Substitutions in a minibinder against a bacterial methylated-DNA--protein-cysteine methyltransferase

The target is a bacterial methylated-DNA--protein-cysteine methyltransferase, a protein that repairs alkylated guanine in DNA. The site spans several helices and loops, with exposed glutamates, a pair of arginines and a stretch of small residues.

Target sequence: MQIRYTIMDSPLGRLLVAATSCGISAVSLGDDDAHLERELRAEYPQAELVRDEAIGAALGPILGYLEGQRPPLDLALDVEATAFQRRVWQELQAIPYGETRTYLQIAAALGNPKAVRAVGRACATNPVSLLIPCHRAVGSDGKLHGFRWGLDRKQALLDLEQGQPIRQHQGR

Starting binder, 76 residues: SLFDFDFDFGFDFDEAEHEFLRYMRRHADRFSPREQRLILRAWANIEDEDMEAFIDVLKNADPSYRRAYLRRIISQ

Modelled complex:
Amino acid sequence: MQIRYTIMDSPLGRLLVAATSCGISAVSLGDDDAHLERELRAEYPQAELVRDEAIGAALGPILGYLEGQRPPLDLALDVEATAFQRRVWQELQAIPYGETRTYLQIAAALGNPKAVRAVGRACATNPVSLLIPCHRAVGSDGKLHGFRWGLDRKQALLDLEQGQPIRQHQGR
Amino acid sequence: SLFDFDFDFGFDFDEAEHEFLRYMRRHADRFSPREQRLILRAWANIEDEDMEAFIDVLKNADPSYRRAYLRRIISQ
Repeated sequence: MQIRYTIMDSPLGRLLVAATSCGISAVSLGDDDAHLERELRAEYPQAELVRDEAIGAALGPILGYLEGQRPPLDLALDVEATAFQRRVWQELQAIPYGETRTYLQIAAALGNPKAVRAVGRACATNPVSLLIPCHRAVGSDGKLHGFRWGLDRKQALLDLEQGQPIRQHQGR
Repeated sequence: SLFDFDFDFGFDFDEAEHEFLRYMRRHADRFSPREQRLILRAWANIEDEDMEAFIDVLKNADPSYRRAYLRRIISQ
């Protein structure tokens, strides 16, 4: 399996996007390209990874979103997931822009309010941030609790969706 | 590391969940990158009541049994 990826500048630091011929397979954020590449290899240890800046031409919706536009983020995804992960990720994708749900609300929507920790694990293992908007899942105590790319980035995304443009991201 | 999340779930993880994260942060190098990916996917899918058995397999099972166990959890 071949995965093509690019790394580009964004308001939240370096943005890595990876895709197969079938769709987007990774979206990640960071400040160190080598670290982003190691994370991609860890996610897809058996794939041939090819850096290909040409895929960037299709990524305008992701960059527009980060700049405060509200384009449709309905890019095709090509990710491996358990059945439970897919159910959680579908619930996340149903959360409207500018809204949040608690992990408990998501578990209840799946018909199992006892599965709050499992919902959290499914959010933590999301390989396509922004396209599956796990930043919109928050704790019932009002705290953010987690985001794979850092709580400062999670807060910035939530503020963006409330009309607050992302300011220069301070390192990580 | 795949297990170095900036995740604090804010509600009480039970002792077994905390032990899993602590174990993997310290001992991920016991596992190949491919196995680390399988462990992460299994962790995403394991039921809460099975977490102690899951940790026991990671710590104590031989590699072929562990791989079969992980693949079974992932396929559930």

Each effect comes from comparing predicted interfaces, so structures and outcomes alike are computed rather than measured. Every mutant is made from, and compared with, the best design so far, called the template.

D12L, in the binder's opening loop, is computed to be favorable. The aspartate only grazes target R117, whereas the leucine packs against target Y103 and V116 and has a backbone hydrogen bond to R117. Binder F13 also gains contact with target G120, though binder N45 loses its hydrogen bond to target T82. A nonpolar side chain probably suits the tyrosine and valine better than a carboxylate does. This mutant becomes the template.

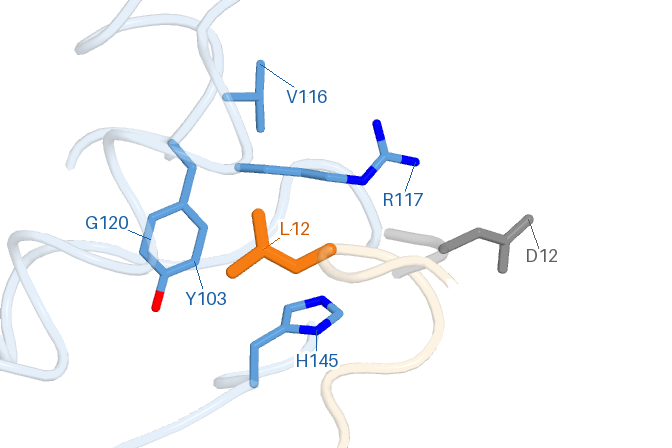
D12L near target Y103, V116 and R117, with the old binder laid onto the new pose, the old side chain gray, the new one orange and target residues blue. Each close-up shows one of several predicted models, with close polar atoms joined by dashes; the text follows the consensus of the predictions, so the two can differ.

N45Q, in binder helix 2, is predicted to be tolerated, with no clear change. Both amides rest against target T82, and the longer glutamine adds a hydrogen bond to it. Elsewhere binder E17 gains a salt bridge to target R117 while binder F9 leaves target H145 and G146, so gains and losses may cancel. The template keeps N45.

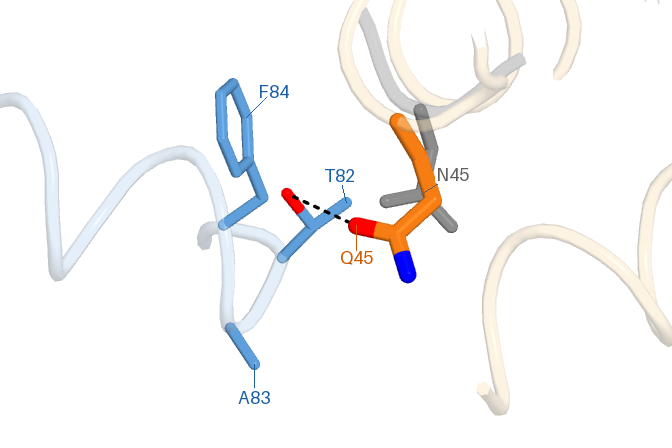
N45Q beside target T82, A83 and F84.

F7Y in the opening loop, together with A44K in helix 2, is predicted to be severely damaging. In the template, F7 lies on target G146 and A44 fits against target Q85 and T125. The mutant cannot be placed reliably on the target, so there are no new contacts to read. A long, charged lysine may not fit where alanine sits, but the added hydroxyl at position 7 could also be responsible. Neither is kept.

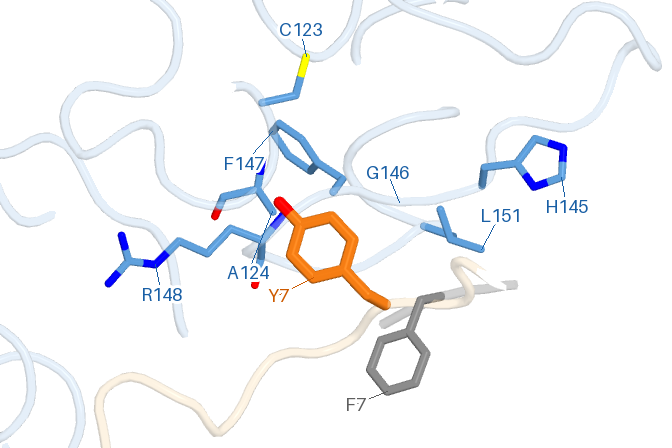
F7Y with target A124, G146, F147 and R148.

F11Y, also in the opening loop, is computed to be neutral. The ring stays on target H145, and the tyrosine adds contact with target G139 and a hydrogen bond to target S140. Binder F9 meanwhile comes off target H145 and G146, which may offset the gain. F11 stays.

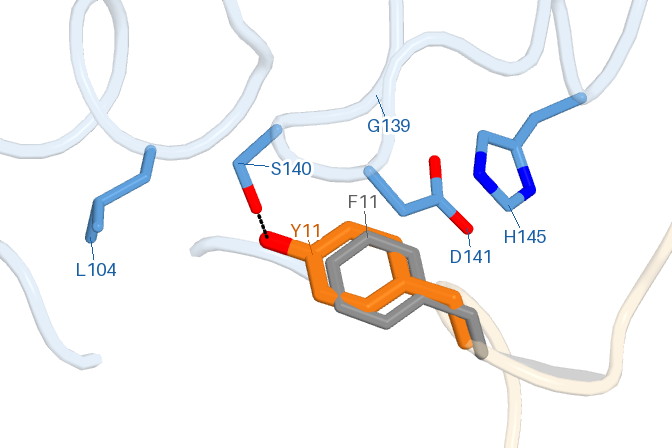
F11Y alongside target G139, S140 and H145.

Near the binder's N terminus, L2K is computed to be unfavorable. Lysine keeps the leucine's contacts with target A42 and E43 and adds a salt bridge to E43. However, binder R37 stops packing against E43, and binder R34 leaves target P45. The new charge may disturb the way these arginines sit, and the template retains L2.

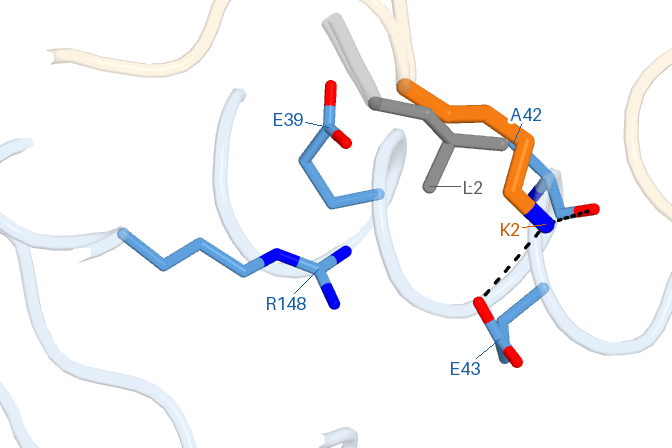
L2K near target E39, A42 and E43.

L40R, in helix 2, is predicted to be tolerated but no improvement. Either side chain lies against target T125. Arginine forms a salt bridge with target E43 but also comes close to the positive target R148, so attraction and repulsion plausibly balance. The template is unchanged.

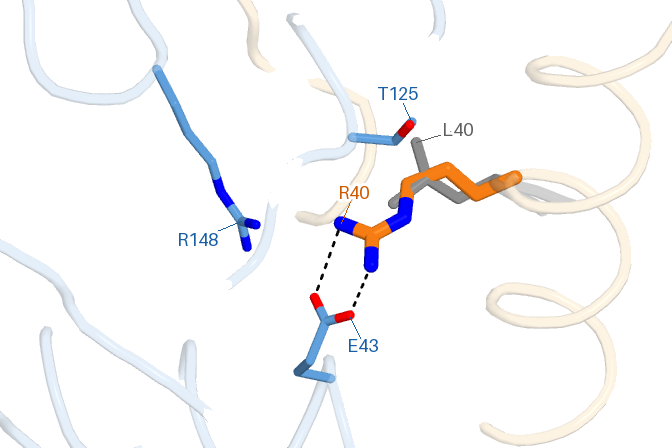
L40R with target E43, T125 and R148.

The double mutant L40G and I46L is predicted to be damaging. Glycine gives up nearly all of the contact with target T125, while position 46, in the loop after helix 2, keeps its backbone hydrogen bond to target R121. Lost packing and glycine's poor helix propensity make position 40 the likelier cause, although the two effects are not separated. Both substitutions are dropped.

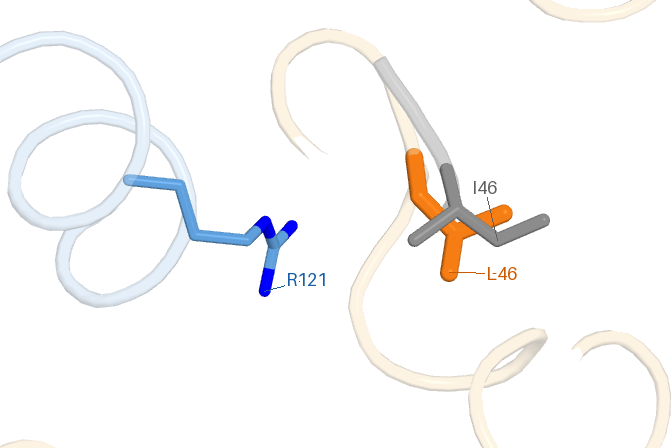
I46L next to target R121.

D48G, in binder helix 3, is computed to be unfavorable. The aspartate lies against target R117 and forms a salt bridge with target R121, whereas glycine makes no lasting contact. Binder L12 also slips off target V116. The arginine pair appears to favor an acidic partner here, and D48 is retained.

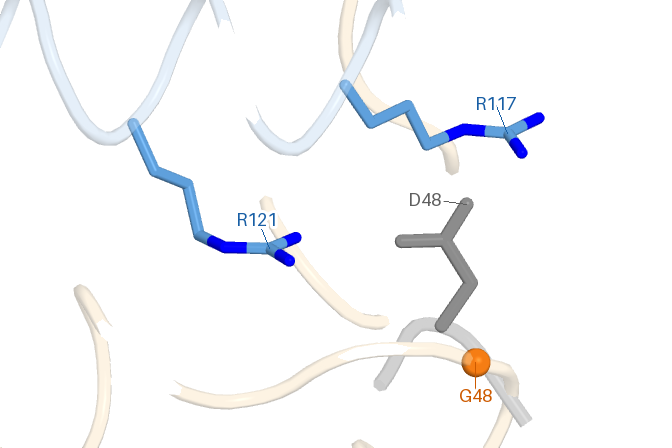
D48G beside target R117 and R121.

Combining R34F in helix 2 with D48Q is predicted to be damaging. Phenylalanine keeps the arginine's contact with target Q46 but not with target P45. Glutamine still lies against target R117, but replaces the salt bridge to R121 with a hydrogen bond, and binder F9 and L12 both lose packing. The result fits a preference for negative charge at position 48, though R34F may contribute. Neither is carried forward.

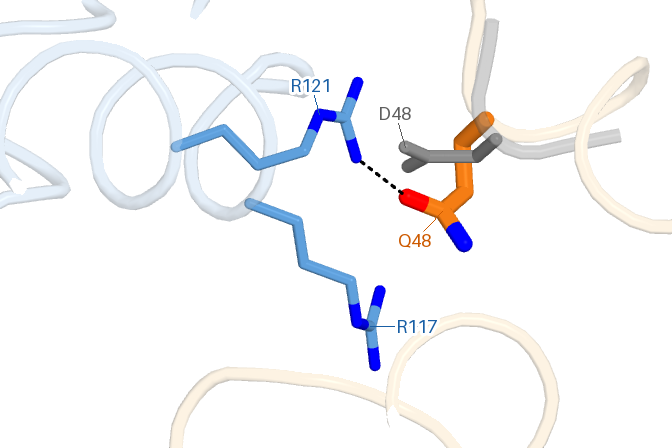
D48Q with target R117 and R121.

L40W is predicted to be strongly advantageous. Leucine reaches only target T125, while tryptophan spans T125 and target R148. Its broad ring probably covers more of this surface, and an aromatic face can lie against an arginine without charge repulsion. Binder F11 also gains contact with target D141, while a few contacts elsewhere are lost. This mutant becomes the template.

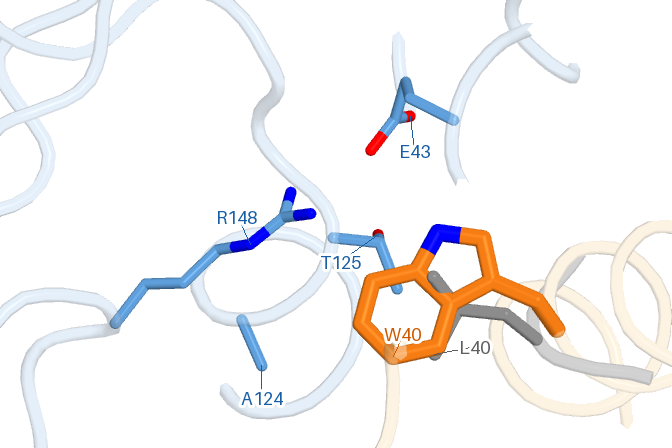
L40W among target E43, A124, T125 and R148.

N45M is computed to be highly unfavorable. Methionine rests on target T82 just as asparagine does, and the only loss is a salt bridge from binder R37 to target E80. Since glutamine is tolerated, this position may prefer a polar amide, but the contacts do not explain so large an effect. N45 stays.

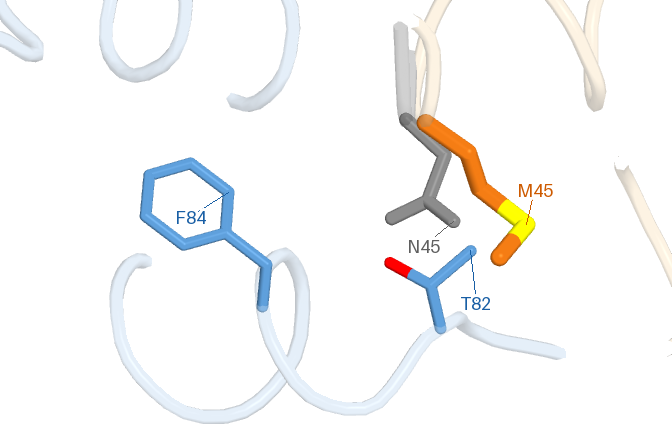
N45M near target T82 and F84.

R41L in helix 2, paired with I46V, is computed to be favorable. The arginine hardly reaches target E80 in the template, whereas leucine packs against it, presumably along the glutamate's carbon chain. Valine preserves the backbone hydrogen bond to target R121. Farther away, binder F9 settles onto target A124 and G146 and forms a backbone-to-backbone hydrogen bond with target H145, while binder S1, F7 and F11 lose contacts. Neither substitution can be credited alone, and both enter the template.

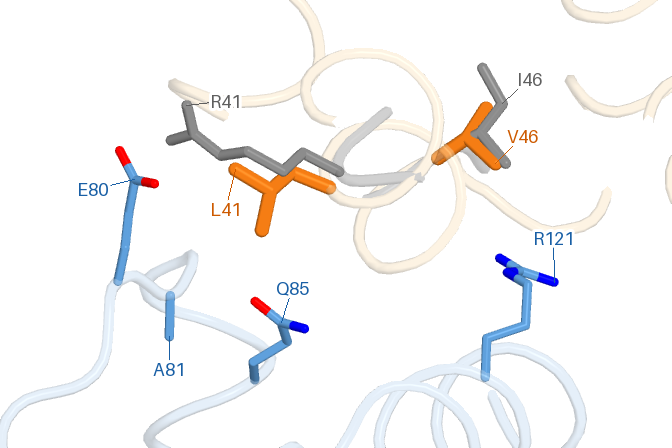
R41L and I46V with target E80, A81, Q85 and R121.

I74V, in binder helix 4, is predicted to be tolerated. Both residues only brush target T82, so shortening this nonpolar side chain leaves the interface much as it is. The template keeps I74.

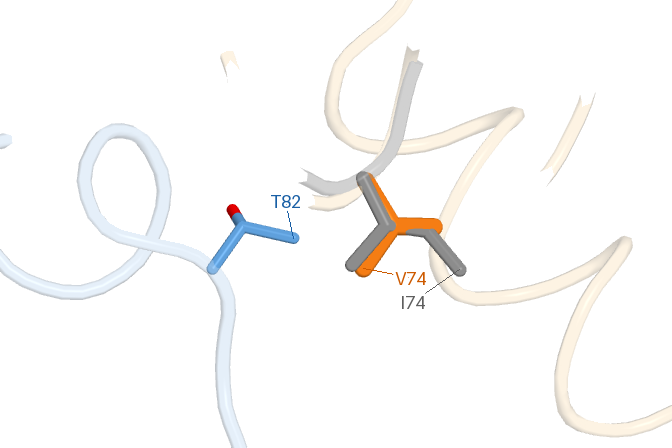
I74V near target T82.

In helix 2, W43T is predicted to be damaging. Tryptophan covers target R121, A124 and T125. Threonine keeps the packing and backbone hydrogen bond with R121 but no longer reaches the other two. A large side chain seems necessary to fill the space over these small target residues, and W43 is retained.

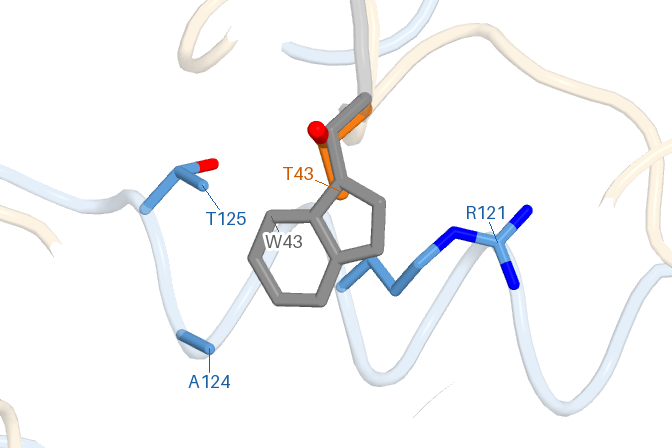
W43T beside target R121, A124 and T125.

I74D is computed to be unfavorable. Aspartate, like isoleucine, makes only marginal contact with target T82, but binder N45 loses its hydrogen bond to that residue. Given that valine is tolerated, a charge here may unsettle the binder's own packing or the surroundings of N45. The substitution is not kept.

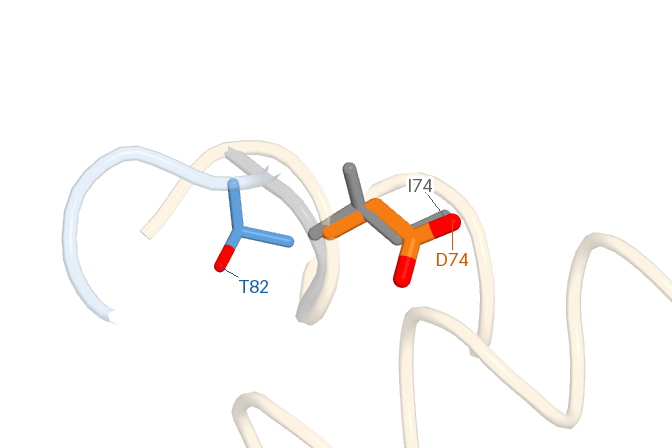
I74D with target T82.

W40R together with L41R is predicted to be very damaging. The arginines form salt bridges with target E43 and E80 respectively, and R40 still touches target T125, though it sits near the like charge of target R148. Binder L2 loses contact with E43, and binder R37 loses its hydrogen bond to the E80 backbone. At position 40, arginine roughly matches leucine and tryptophan far exceeds it in the earlier mutants, so losing the ring probably matters, with an unknown share from position 41. The template keeps W40 and L41.

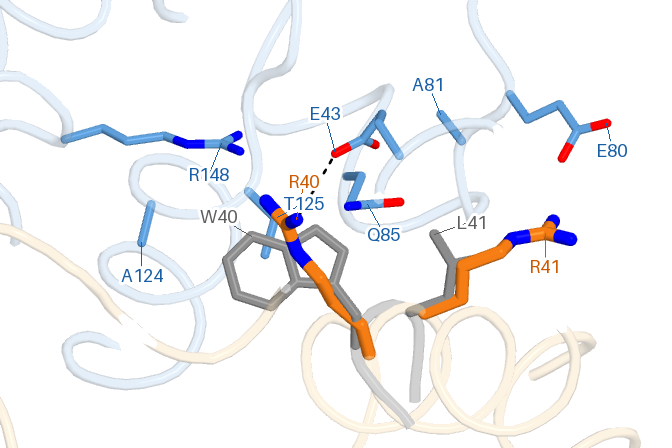
W40R and L41R among target E43, E80, T125 and R148.

The mutant carrying E17A in helix 1 and N45D is computed to be unfavorable. Alanine loses the glutamate's packing and salt bridge with target R121, and binder D14 loses its salt bridge to target R117. Aspartate at position 45 keeps both the packing and the hydrogen bond with target T82. Poorer pairing with the arginines is the more visible explanation, but a cost from the new charge at position 45 cannot be excluded. Neither is adopted.

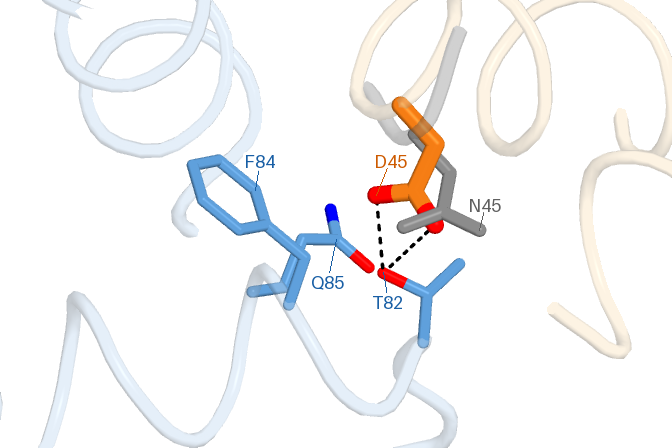
N45D beside target T82, F84 and Q85.

L12T with P33F, the latter in helix 2, is predicted to be damaging. Threonine exchanges the leucine's packing against target Y103 and V116 for a hydrogen bond to target H145. Position 33 only skims target P45 with either residue, and binder W40 regains a contact with target R148 that the template now lacks. Lost nonpolar packing at position 12 would agree with the D12L result, although replacing the proline may also matter. The template is unchanged.

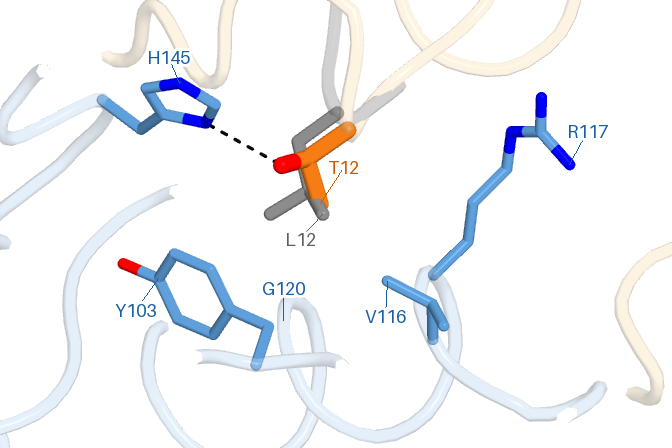
L12T near target Y103, V116 and H145.

The best design overall carries D12L, L40W, R41L and I46V. It is computed to be far more favorable than the start, and its interface is predicted with confidence.

Final sequence: SLFDFDFDFGFLFDEAEHEFLRYMRRHADRFSPREQRLIWLAWANVEDEDMEAFIDVLKNADPSYRRAYLRRIISQ

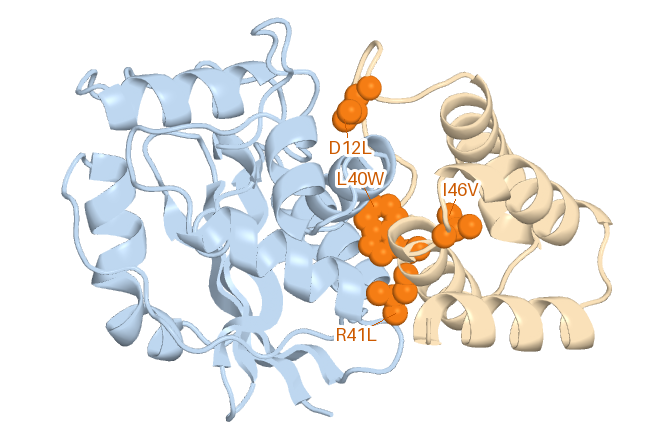
The whole final complex, with the target pale blue, the binder pale orange and the side chains that differ from the start as orange spheres.

Against this target, the predictions favor large aromatic side chains at binder positions 40 and 43, covering the surface around target T125, and a nonpolar residue such as leucine at position 12, against target Y103 and V116. Binder F7, F9 and F13 extend the packing over target G120, A124 and G146, and binder L41 and V46 are favored as a pair. Acidic residues at binder position 48, and probably 14 and 17, suit target R117 and R121, while binder R37 pairs with target E43 and E80. An amide at binder position 45 suits target T82.

The predictions disfavor shrinking binder W43, removing the acid at position 48, and placing methionine at 45, lysine at 2 or aspartate at 74. Glycine at 40 and lysine at 44 are also suspect, though each is seen only in a double mutant. New salt bridges to target E43 or E80 from binder positions 2, 40 or 41 bring no predicted gain, so the modelled interface favors keeping its existing charge pairs and adding close nonpolar packing.